Target, a DUF3558 domain-containing protein from Actinomadura: MDERDGARRAELGRSSRAALPSALALSLLLVTGCSGEKGPDHYTPPMFDTGARLPDPCRVVGGKTLGRLVGPSTMVREKNGKEDAECRWESSDPSPNGEQPSGLLQVAAFTQAKQVKSAELYGDAKIAYKAAQREKTCTPLRTSADEACWQYDDLGLHLAIRKGYTTITVHYGAAHSPALGEHKREQTATELAAEVLTNLSA

Starting binder, an 82-residue minibinder: MKLKKEDYKDNPDKLKKVADKIIKAYNDGEDVGLDDDELDELIDILELGVEELKKKGKSPTEYGDAVNLITRLEIKKAVKDN

The site spans a set of target strands, a helix and nearby loops. It offers an acidic patch at D84 and E86, a nonpolar stretch around F110, I127, A128 and A132, and loop residues R134, D154 and L155. The binder lays its third helix across this surface, while its second helix reaches the loops.

All structures and outcomes here are computed, with each effect judged at a predicted interface rather than measured. Every round mutates the reference, the best design so far, beginning with the starting binder.

Is R72H predicted to enhance affinity, reduce it or leave it unchanged? The prediction is reduced affinity, so the reference stays. In helix 3, binder R72 forms salt bridges with target D84 and E86. Histidine only rests against D84, and the binder shifts. A shorter, mostly uncharged side chain probably suits this acidic patch less well.

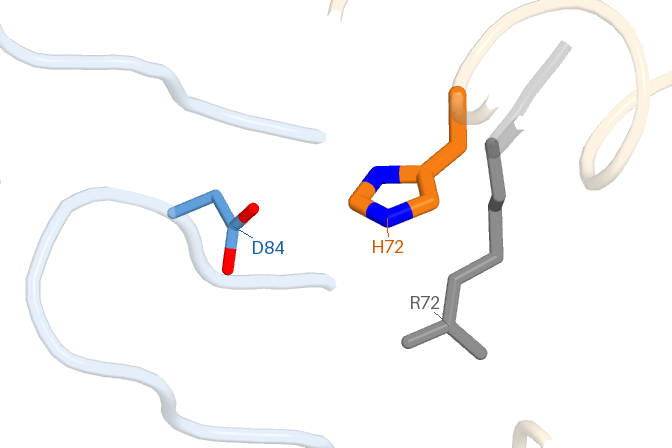
R72H near target D84, with the old side chain gray, the new one orange and target residues blue. In every panel, a dashed line is a polar contact in that particular model; the discussion ignores those that don't recur across predictions.

True or false: I75V with K76D would favor binding in the model. False; predicted binding is far weaker, and both are dropped. In helix 3, binder I75 lies against target A128, A131 and A132, while binder K76 pairs with target D84. The variant cannot be placed reliably. Less nonpolar coverage or an acid facing an acid could each be responsible.

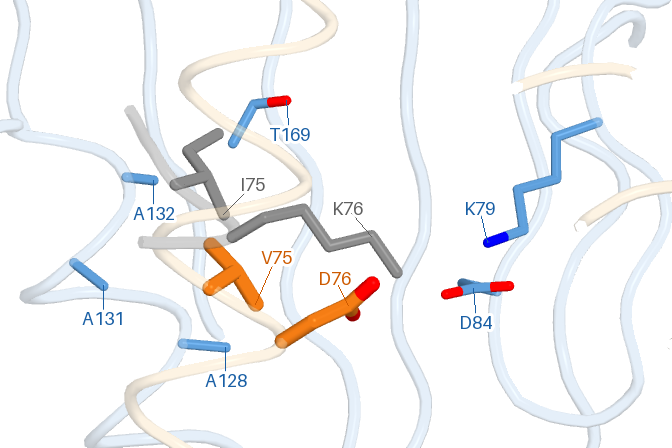
I75V and K76D, with target residues including D84, A128, A131 and A132.

Does N82I weaken the predicted interaction? Yes, it does, and the reference stands. Binder N82, in the terminal loop, touches target I127. Isoleucine finds no lasting partner, and as the binder shifts, its N68 stops packing against target H171. A nonpolar neighbor apparently does not guarantee a place for a nonpolar side chain.

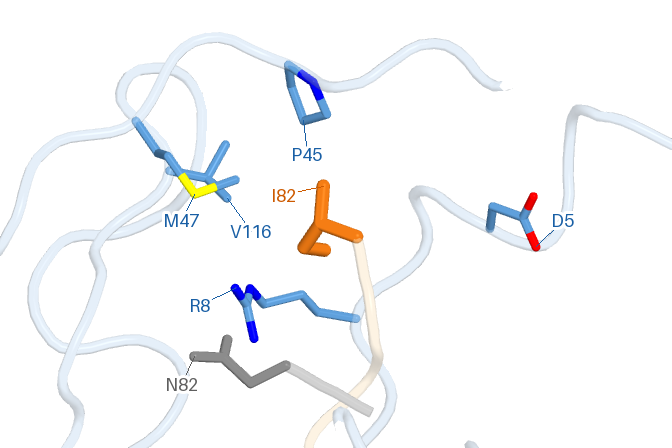
N82I, with target D5, R8, P45, M47 and V116.

What's the verdict on L42I? Favorable: predicted binding improves, and L42I enters the reference. Neither side chain at this helix 2 position keeps contact with the target. Elsewhere, binder Y26 gains packing against target K79 and a hydrogen bond to target E86, while binder K76 loses its salt bridge. The effect seems indirect, perhaps through how the helices fit together.

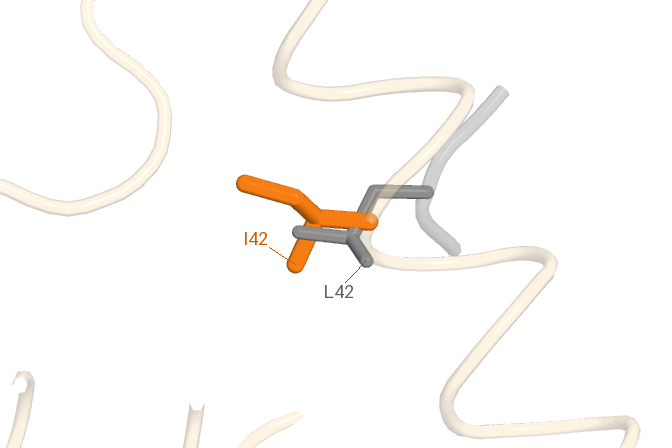
L42I, with no target residue close enough to draw.

How would you classify G49L: affinity-enhancing, affinity-reducing or neutral? Affinity-enhancing in the prediction, so it is carried forward. This helix 2 position has no steady target contact before or after. However, binder K54 gains contact with target L155, binder P60 with target A175, and binder R72 hydrogen-bonds to target T169. Leucine favors helices more than glycine does and may steady this one.

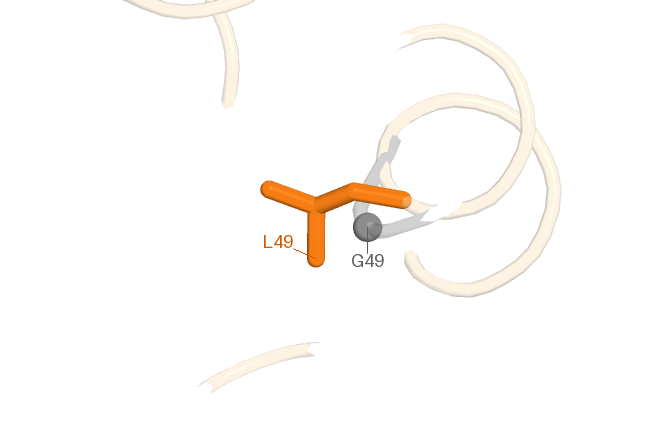
G49L, with no target residue within drawing range.

True or false: relative to the reference, Y63H with R72L would favor binding. False; it is predicted to disfavor binding strongly, and neither is kept. Both lie in helix 3. Binder residue 63 touches target L155 either way. Binder R72 packs against target A108 and hydrogen-bonds to T169, whereas leucine lies against the target's acidic E86. That mismatch fits the R72H result, though Y63H may contribute.

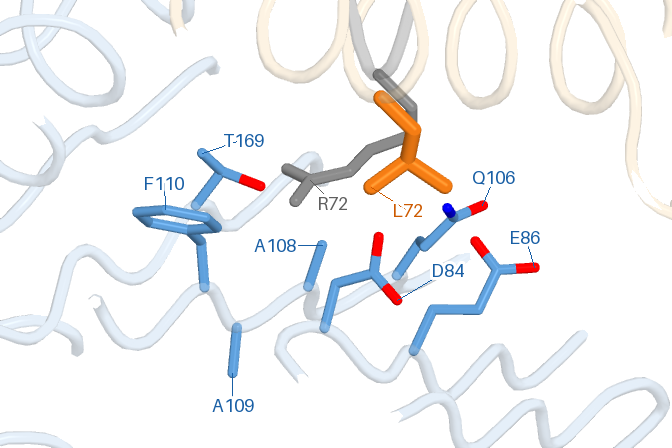
R72L, with target residues including D84, E86, A108 and T169.

Does D7Y with E52T weaken the interaction? No, the modelled interaction tightens, and both join the reference. Neither binder position, 7 in a loop or 52 in helix 2, holds a target contact before or after. The binder resettles, and its Y26 leaves target K79 and E86 for hydrogen bonds with target N80 and D84. This may help, but neither mutation can be credited separately.

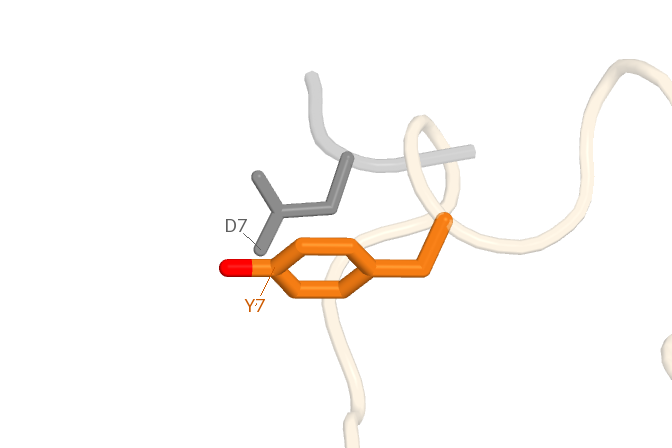
D7Y, with no target residue near enough to show.

What's the verdict on E30D with I43L? Unfavorable, with weaker predicted binding, so both are discarded. Binder loop position 30 and helix 2 position 43 lack steady target contacts in either design. The binder moves, and its Y26 loses the hydrogen bond to target D84, suggesting an indirect cost.

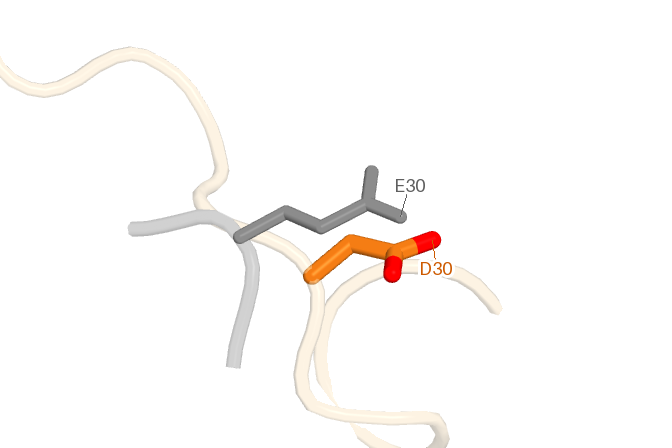
E30D, with no target residue close enough to draw.

Is I43L alone affinity-enhancing, affinity-reducing or neutral? Affinity-reducing, as computed, and the reference holds. The position still has no steady partner, but binder Y26 loses target N80 and binder V50 loses target L155. Isoleucine's shape may help position the helices. I43L could thus account for the previous round without E30D.

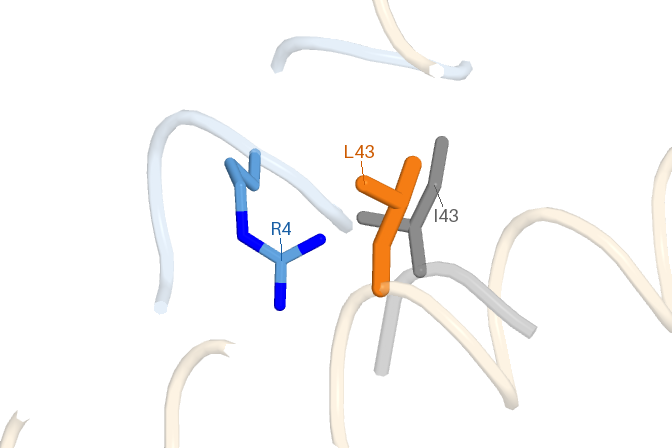
I43L, with target R4.

True or false: N82E would favor binding. False; it is expected to disfavor binding and is left out. Glutamate preserves the binder tail's contact with target I127, yet the binder shifts and its Y26 and V50 lose the same contacts as in the previous round. Repulsion from nearby target D124 is possible, but cannot explain N82I, so the preference for asparagine remains unclear.

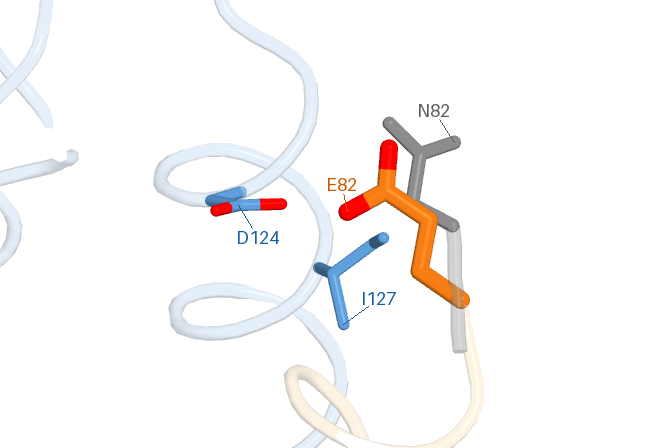
N82E, with target D124 and I127.

Does G64F with V67I weaken the interaction? Yes, the predicted interaction weakens greatly, and neither is retained. In helix 3, binder G64 makes a backbone hydrogen bond to target Q106; phenylalanine instead packs against target L104, Q106 and H171. Binder residue 67 keeps target L155 but trades H171 for R134, and binder E47 loses its salt bridge to that arginine. Together, the mutations may unseat the helix.

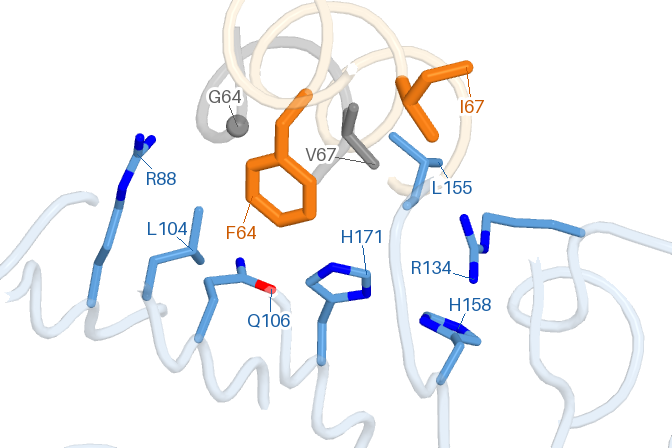
G64F and V67I, with target residues including L104, Q106, R134, L155 and H171.

What's the verdict on V50E with E74I? Unfavorable, with much weaker predicted binding, so the reference stays. In helix 2, binder residue 50 keeps touching target L155 and adds a salt bridge to target R134. In helix 3, residue 74 goes from grazing target A131 and R134 to packing against them. These gains do not explain the outcome, though binder Y26 losing target N80 may matter.

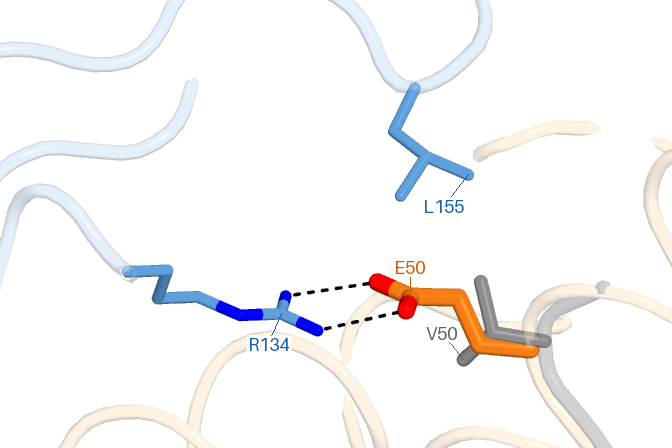
V50E, with target R134 and L155.

How would you classify the effect of V79E on affinity? Strongly affinity-reducing in the prediction, and it is dropped. Near the end of helix 3, binder V79 nestles against target F110 and D124. With glutamate, no dependable bound arrangement emerges. A charged group probably fits poorly where valine covers an aromatic ring, especially beside an aspartate.

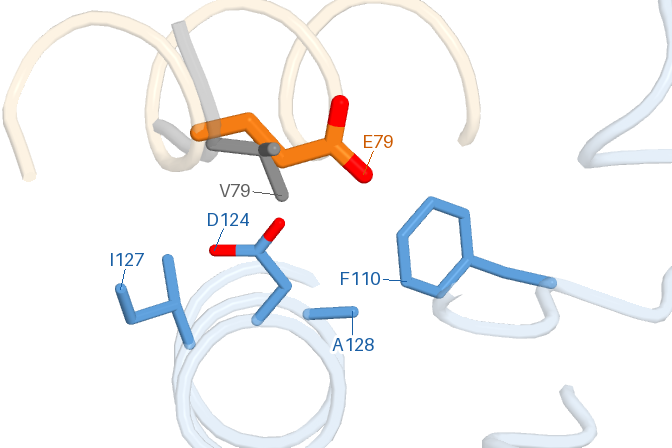
V79E overlaid on the reference pose, with target F110, D124, I127 and A128.

True or false: P60Q would favor binding over the reference. False; modelled binding weakens, and proline stays. At the start of helix 3, binder P60 sits against target G173 and A174. Glutamine keeps both, reaches target L155 and hydrogen-bonds to the target backbone at G156 and A174. But the binder shifts and its Y26 loses its bonds to target N80 and D84, which may outweigh the local gains.

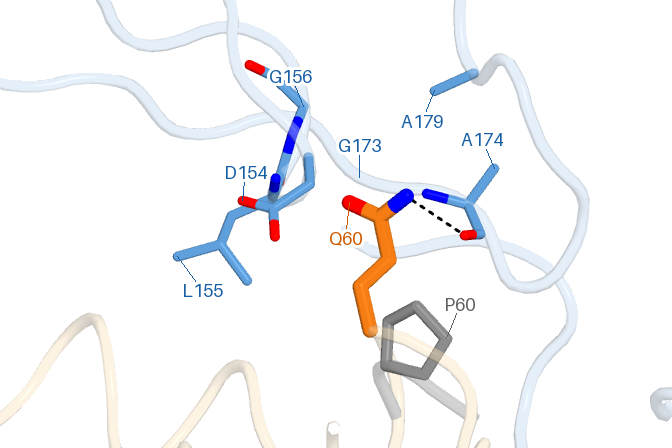
P60Q, with target residues including L155, G156, G173 and A174.

Does K54L with P60S weaken the interaction? Yes, the prediction is far weaker, and both are set aside. In helix 2, binder K54 forms a salt bridge with target D154 and touches target L155, while binder P60 meets target G173 and A174. The variant's placement is too uncertain to assign contacts. Losing the charge pair, proline's rigidity or both could be the cause.

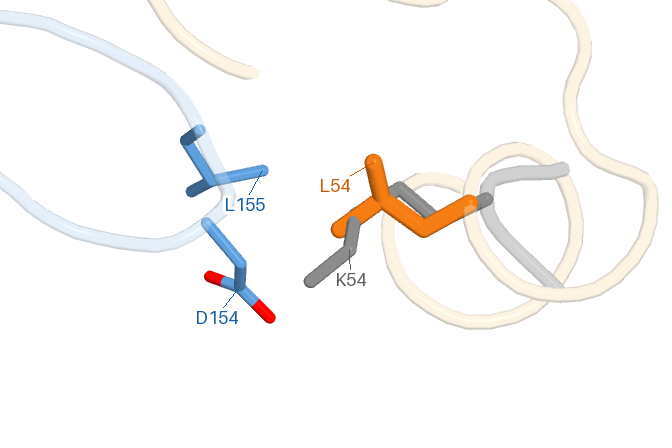
K54L overlaid on the reference pose, with target D154 and L155.

What's the verdict on V79Q? Unfavorable, with far weaker computed binding, so valine remains. Where binder V79 packs against target F110 and D124, glutamine merely brushes them and target I127. Since glutamine is uncharged, the problem it shares with V79E is probably polarity or length.

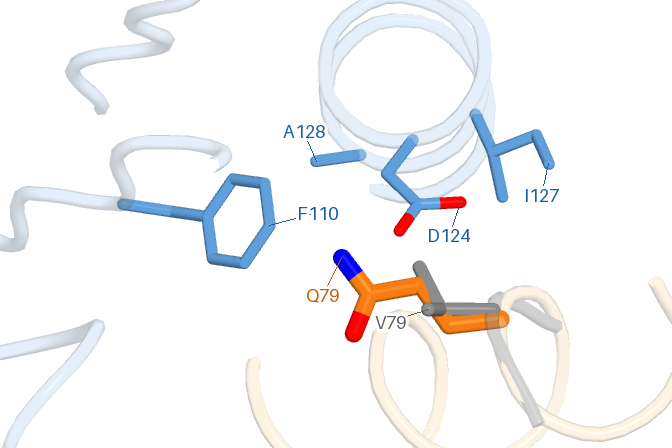
V79Q, with target F110, D124, I127 and A128.

Is G64R affinity-enhancing, affinity-reducing or neutral? About neutral in the prediction, so the reference is unchanged. Binder residue 64 exchanges its backbone hydrogen bond to target Q106 for a bond to the backbone of target P101 and packing against target L104 and L155. It also brings positive charge near target R88, so gains and costs may cancel. Bulk alone at position 64 therefore seems insufficient to explain G64F with V67I.

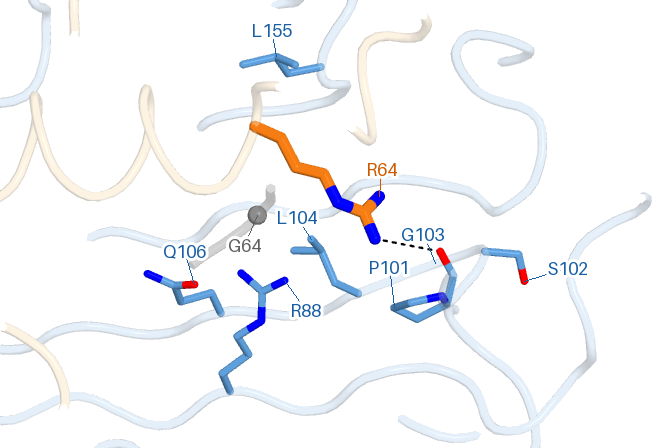
G64R, with target residues including R88, P101, L104, Q106 and L155.

The best design carries D7Y, L42I, G49L and E52T. It has a confidently modelled interface and is predicted to bind far better than the starting binder.

Final sequence: MKLKKEYYKDNPDKLKKVADKIIKAYNDGEDVGLDDDELDEIIDILELLVETLKKKGKSPTEYGDAVNLITRLEIKKAVKDN

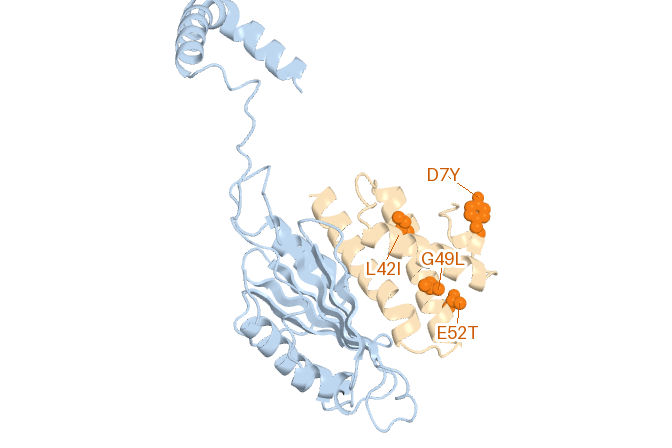
The final complex, with the target pale blue, the binder pale orange and side chains that differ from the start as orange spheres.

The predictions favor a binder whose third helix carries the interface. They prefer a long, positive side chain at binder position 72 facing target D84 and E86, a compact nonpolar one at 79 against target F110, proline at 60 and asparagine at 82. Binder I75 on the target's alanines, V50 and V67 on target L155, and K54 opposite target D154 also look worth keeping, although they are changed only in paired mutations. Binder Y26, N27, E47 and N68 supply polar contacts that no round tests directly.

The predictions disfavor long polar side chains at binder position 79, histidine at 72 and leucine at 43, and extra local contacts are no assurance of a better design. The gains all come from positions without steady target contacts, mostly in helix 2. What the predictions favor, then, is keeping the contacting side chains and adjusting the scaffold behind them.